# A nanobody against a bacterial sulfurtransferase

A tryptophan lies on a strand of our target, a bacterial rhodanese-related sulfurtransferase, at a site it shares with other aromatic rings and several acidic side chains. What should a nanobody offer such a surface?

The target: MSNLLTSLQNWYKSKCDGVWEHSYGIEIDTLDNPGWRVSLSGENNKKNINIFLERSDKNWVSIKADSNEFVAYGGIDNLDEMLHHALIWIKNEKIVLDD

The starting binder: EVQLVESGGGVVQPGGSLRLSCAASGFTFSYYYMYWYRQAAGIERELIASINSDGGTEYVDSVKGRFTISRDNSENTMYLQMNSLRAEDTGLYYCARALVNLRGSYIPPPGIIIYWGQGTLVTVSS

All structures and binding effects here are computed, not measured. Numbering runs sequentially along each chain and follows no antibody scheme.

## CDR3 at the target's Leu31 and Tyr73

The binder's Leu102, in CDR3, only grazes the target's Leu31 and Tyr73. Suppose we mutate Leu102 to Phe: what happens? Predicted binding falls sharply. No reliable complex emerges, perhaps because the rigid ring lacks room.

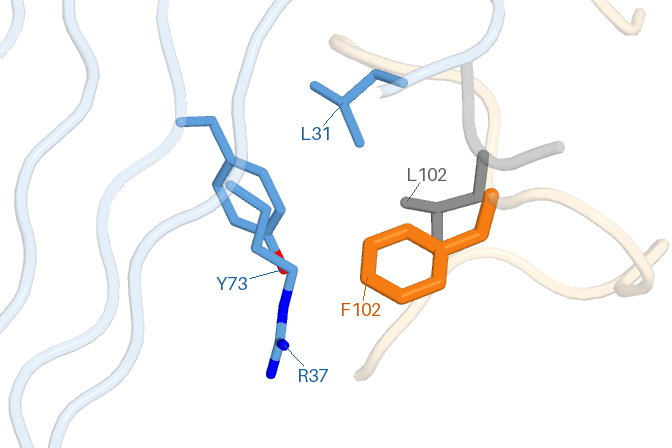
Leu102 to Phe, with the old side chain gray, the new one orange, and the target's Leu31, Arg37 and Tyr73 blue. Dashes in these pictures mark polar contacts in a single prediction; the description keeps to bonds found in a majority of the models.

The binder's Val100 nestles against the target's Leu31, Trp60 and Tyr73. Is Val100 to Glu tighter, looser or the same? Far looser, by prediction, with no convincing placement. Burying a charge among hydrophobic groups is probably too costly.

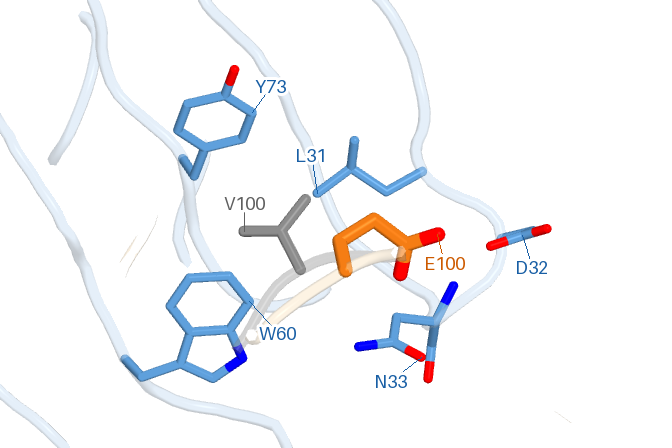
Val100 to Glu beside the target's Leu31, Trp60 and Tyr73.

## CDR1, CDR2 and the aromatic patch

Tyr31 in CDR1 rests on the target's Asp57, while Asn52 in CDR2 has no steady partner. Does Tyr31 to Arg with Asn52 to Ser reduce binding? Yes, greatly in the model, which cannot dock this variant reliably. Losing the ring may matter, though either mutation could be responsible.

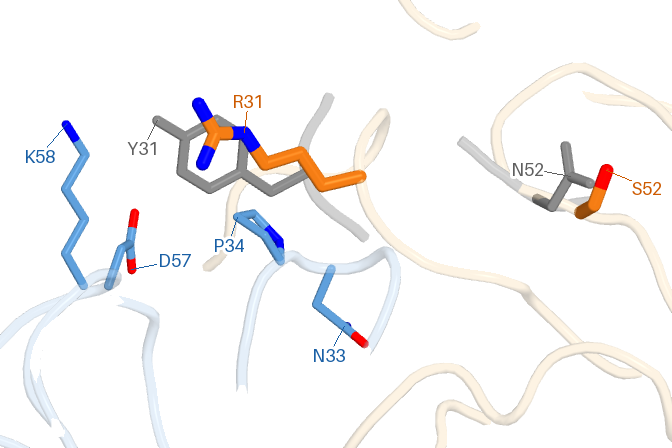
Tyr31 to Arg and Asn52 to Ser, with the target's Asp57 and Lys58.

Ile112 in CDR3 leans on the target's Tyr73. Where does Ile112 to Leu land relative to the current lead, still the starting design? Below it in predicted binding. Leucine keeps that contact, but hydrogen bonds to the target's Asp32, Asp57 and Lys64 disappear elsewhere. Branching next to the backbone may help shape the loop.

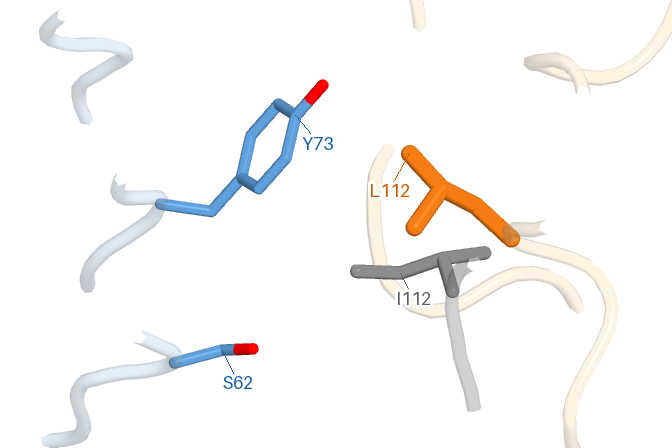
Ile112 to Leu near the target's Ser62 and Tyr73.

Leu99 in CDR3 touches the target's Phe52 and Trp60, and its backbone hydrogen-bonds to the target's Asn33. How would binding shift with Leu99 to Val? It is predicted to strengthen, and this variant becomes the current lead. Valine gives up only Trp60, while the binder's Pro109 gains the target's Tyr73. A shorter side chain may let the loop settle better.

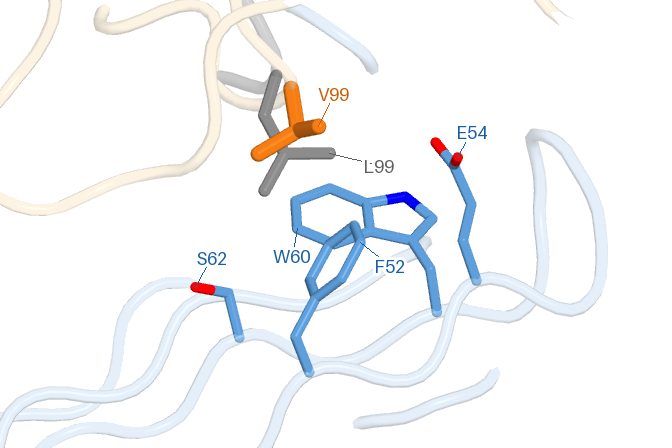
Leu99 to Val among the target's Phe52, Glu54 and Trp60.

## Around the target's Asp32, Asn33 and Glu54

Tyr33 in CDR1 lies against the target's Asp32 and hydrogen-bonds to it. What happens if we mutate Tyr33 to Asn? Computed binding drops steeply, leaving no trustworthy structure. Asparagine is probably too short to replace those contacts.

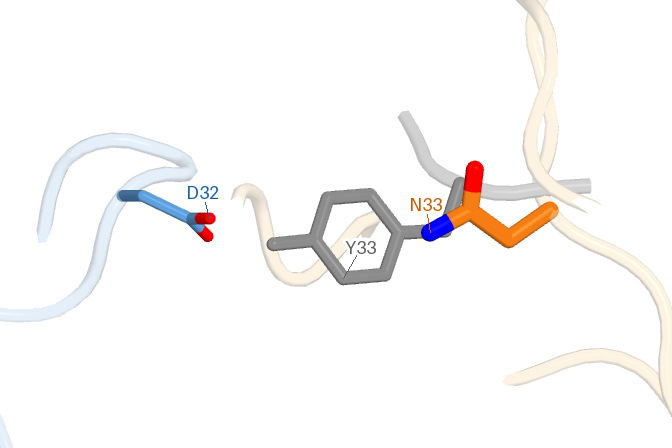
Tyr33 to Asn beside the target's Asp32.

In CDR3, Pro109 touches the target's Tyr73, and Tyr115 presses on and hydrogen-bonds to the target's Glu54. What is your verdict on Pro109 to Ile with Tyr115 to Lys? Looser, the prediction says. Isoleucine keeps Tyr73, but lysine scarcely reaches Glu54, suggesting that opposite charge alone cannot replace a well-placed hydrogen bond.

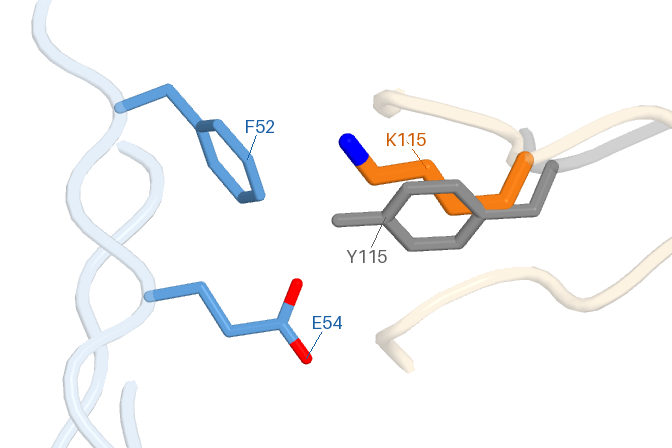
Tyr115 to Lys near the target's Phe52 and Glu54.

The binder's Asn101 lies along the target's Asp32 and Asn33, hydrogen-bonding to both through its backbone, while the binder's Val99 meets the target's Asn33 and Phe52. Does Val99 to Leu with Asn101 to Tyr reduce binding? Yes, the predicted loss is large, and docking becomes uncertain. Leucine docks in the starting design, so suspicion falls mainly on the bulky tyrosine.

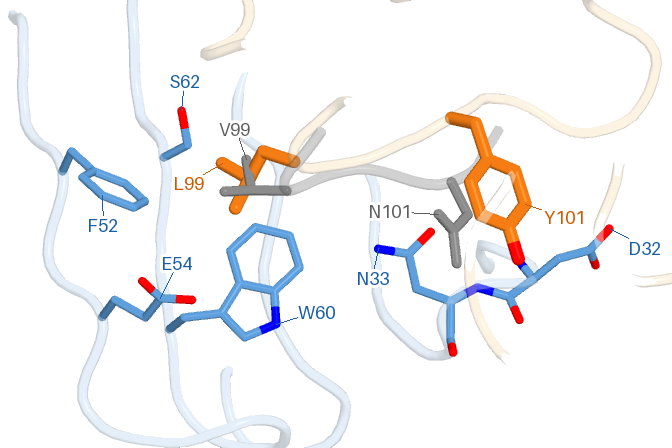
Val99 to Leu and Asn101 to Tyr, with the target's Asp32, Asn33 and Phe52.

Starting from those same contacts, where does Val99 to Pro with Asn101 to Ser land? Far below the current lead in the calculation, with no dependable complex. Proline restricts the backbone and removes its NH, which could disturb bonding to the target's Asn33, though serine may contribute.

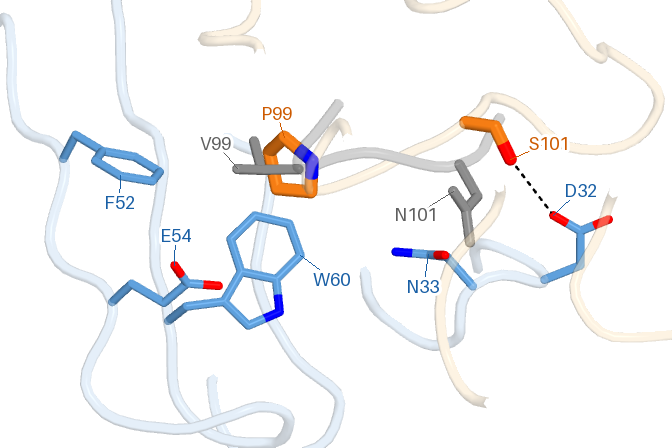
Val99 to Pro and Asn101 to Ser, with the target's Asp32, Asn33 and Phe52.

Take the binder's Asn101 again, on the target's Asp32 and Asn33, and its Ile112, on the target's Tyr73. How would Asn101 to Gln with Ile112 to Thr shift binding? It is expected to strengthen, and both mutations join the current lead. Each position keeps its contacts, and the binder's Val99 now reaches the target's Trp60. Threonine retains isoleucine's branching and glutamine may fit more comfortably, but neither can claim the credit alone.

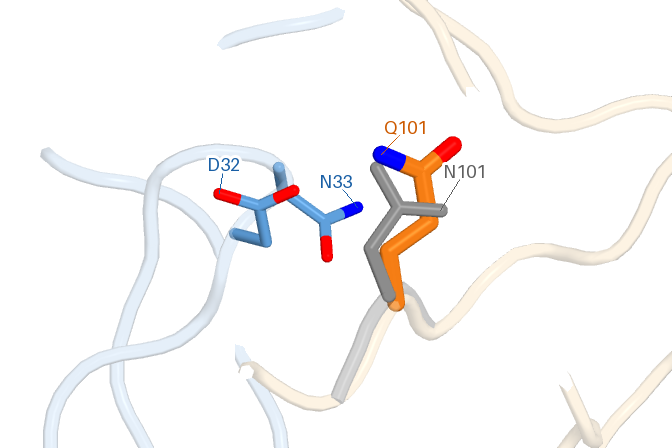
Asn101 to Gln against the target's Asp32 and Asn33.

The binder's Gln101 now holds that target loop, while its Arg103 just brushes the target's Thr30, Leu31 and Asp32. What happens with Gln101 to Asn and Arg103 to Asn? Predicted binding plunges, and no credible arrangement is found. Earlier leads carry Asn101, so losing the positive charge near Asp32 may be the cause, though such faint contacts explain little.

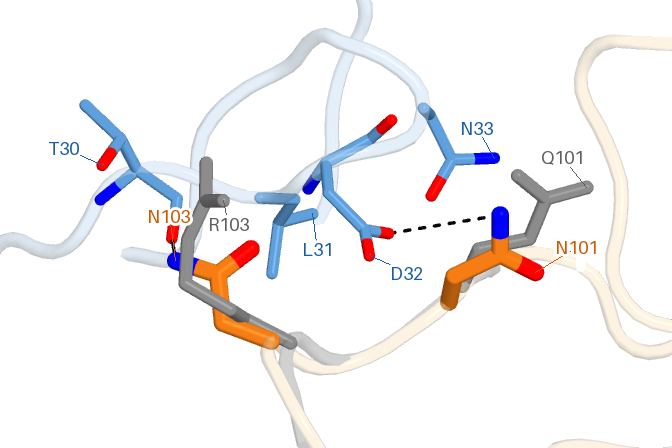
Gln101 to Asn and Arg103 to Asn along the target's Thr30 to Asn33.

## Around the target's Phe52 and Trp60

In CDR3, Ile113 sits on the target's Phe52, and Tyr106 makes no lasting contact. Is Tyr106 to Phe with Ile113 to Pro tighter, looser or the same? Tighter, as modelled, so this becomes the current lead. Proline touches the target's Phe52 and Ser62, and the binder's Arg103 gains a hydrogen bond to the target's Thr30 backbone and contact with Asp32. Proline may steady the loop, although Phe106, still without a partner, could help indirectly.

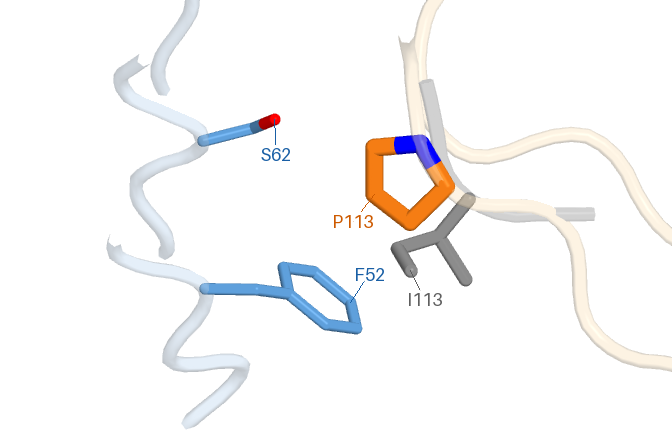
Ile113 to Pro beside the target's Phe52 and Ser62.

The binder's Tyr33 hydrogen-bonds to the target's Asp32, and its Val99 meets the target's Asn33, Phe52 and Trp60. Does Tyr33 to Arg with Val99 to Asn reduce binding? Yes, according to the prediction. Arginine finds no steady partner, while asparagine keeps valine's contacts and adds a hydrogen bond to the target's Glu54. That gain may not repay losing tyrosine's bond and placing an amide against aromatic rings.

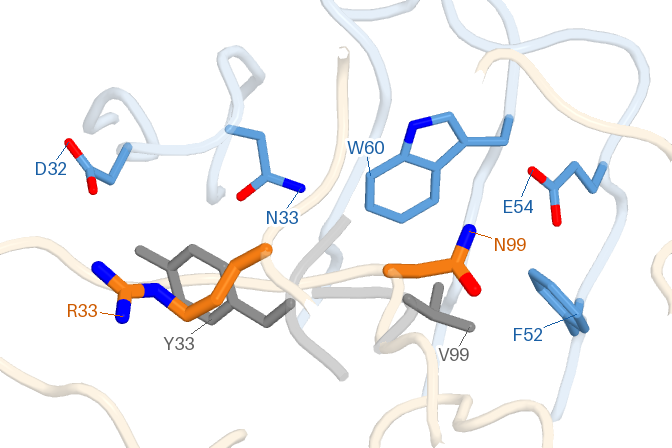
Tyr33 to Arg and Val99 to Asn, with the target's Asp32, Phe52, Glu54 and Trp60.

The binder's Val100 touches the target's Leu31, Trp60 and Tyr73, and its Tyr115 the target's Phe52 and Glu54. Where does Val100 to Gln with Tyr115 to His land? Far below the current lead in computed binding. Glutamine loses Leu31, and histidine retains only the Glu54 hydrogen bond. CDR1 gains contacts as CDR3 sheds others, suggesting that poorer hydrophobic packing shifts the binder.

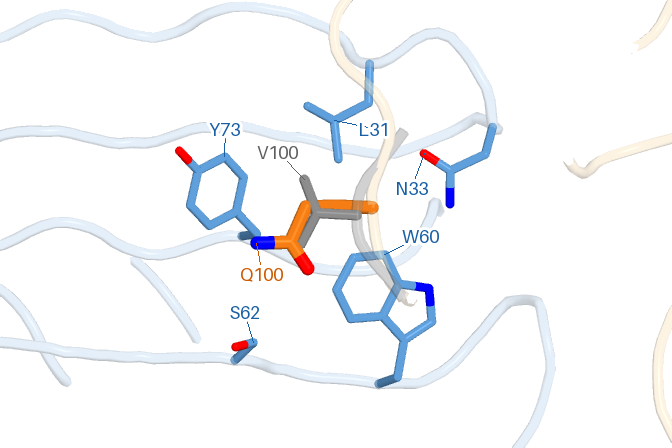
Val100 to Gln among the target's Leu31, Trp60 and Tyr73.

## The target's loops and their neighbours

Tyr32 in CDR1 rests on and hydrogen-bonds to the target's Asp57, while the binder's Gln101 holds the target's Asp32 and Asn33. How would Tyr32 to Ala with Gln101 to Asn shift binding? It is predicted to weaken. Asparagine preserves its position's contacts, but alanine makes none, and the binder's Tyr31 and Arg103 also lose contacts. A loosened hold on Asp57 is a plausible contributor.

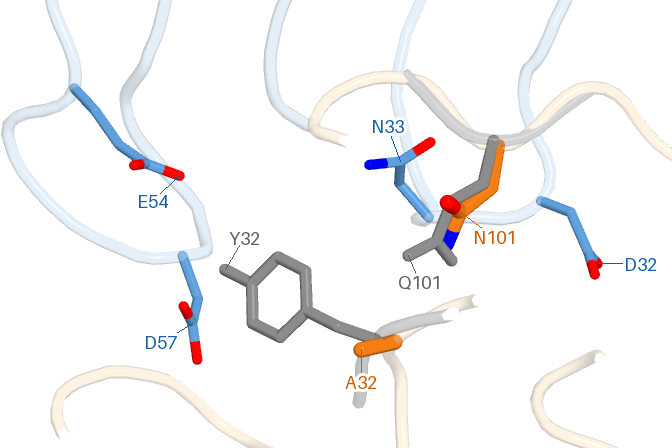
Tyr32 to Ala and Gln101 to Asn, with the target's Asp32, Asn33 and Asp57.

The binder's Gln101 lies on the same loop, and its Arg103 engages the target's Thr30 and Asp32. What happens with Gln101 to His and Arg103 to Lys? Predicted binding stays about level, and the current lead stands. Histidine keeps the backbone bonds. Lysine loses Thr30's backbone but still bonds to its side chain and lies along the target's Thr30 to Asp32, apparently a fair exchange.

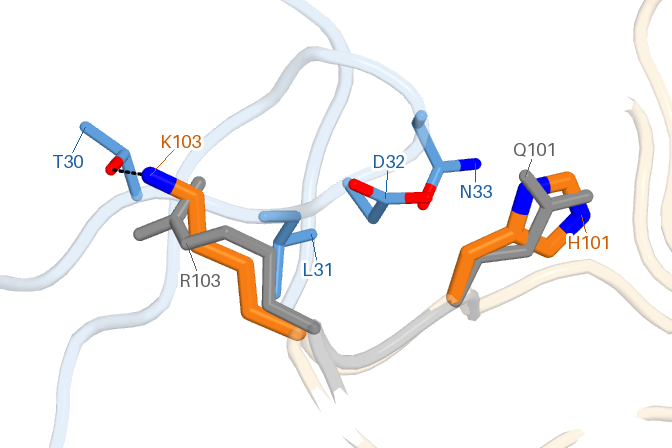
Gln101 to His and Arg103 to Lys along the target's Thr30 to Asn33.

The binder's Tyr32 bonds to the target's Asp57, and its Val100 fits among the target's Leu31, Trp60 and Tyr73. Is Tyr32 to Phe with Val100 to Leu tighter, looser or the same? Much looser, by prediction, with no settled binding mode. Phenylalanine lacks the bonding hydroxyl and leucine may crowd the patch, so either could be responsible.

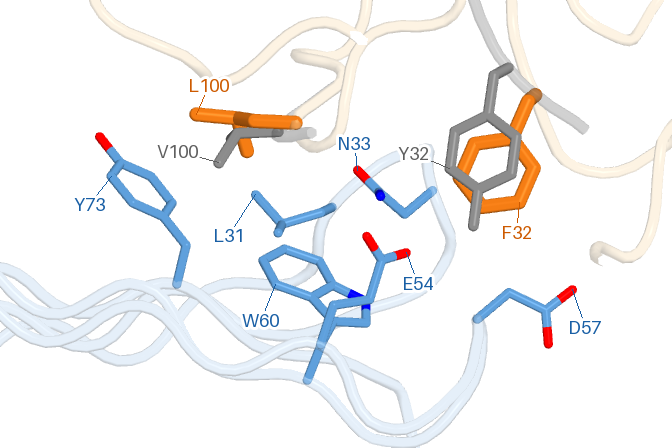
Tyr32 to Phe and Val100 to Leu, with the target's Leu31, Asp57, Trp60 and Tyr73.

## The whole interface

The best design carries Leu99 to Val, Asn101 to Gln, Tyr106 to Phe, Ile112 to Thr and Ile113 to Pro, all in CDR3. It is predicted to bind far better than the start, through a confidently modelled interface.

Its sequence: EVQLVESGGGVVQPGGSLRLSCAASGFTFSYYYMYWYRQAAGIERELIASINSDGGTEYVDSVKGRFTISRDNSENTMYLQMNSLRAEDTGLYYCARAVVQLRGSFIPPPGTPIYWGQGTLVTVSS

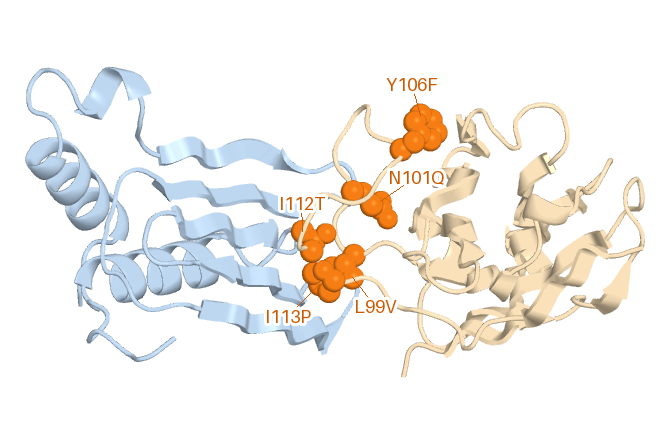
The final complex, with the target pale blue, the binder pale orange and the mutated side chains as orange spheres.

So what does this target want? Against its Leu31, Phe52, Trp60 and Tyr73, the predictions favor compact hydrophobic side chains, with valine at binder positions 99 and 100. Nearby, they favor proline at 113 and a residue branched next to the backbone, such as threonine, at 112, though both gains come from paired mutations.

Along the target's Thr30 to Asn33, they favor backbone hydrogen bonds from binder position 101 and a long, positive side chain at 103: glutamine with arginine, or histidine with lysine. They also favor keeping the binder's Tyr31 and Tyr32 on the target's Asp57, its Tyr33 on the target's Asp32, and its Tyr115 and salt-bridging Arg97, which is never varied, on the target's Glu54.

And what should we avoid? The predictions discourage polar or larger residues at binder positions 99 and 100, proline at 99, phenylalanine at 102, and trading a contacting tyrosine for a positive charge merely because an acid lies nearby.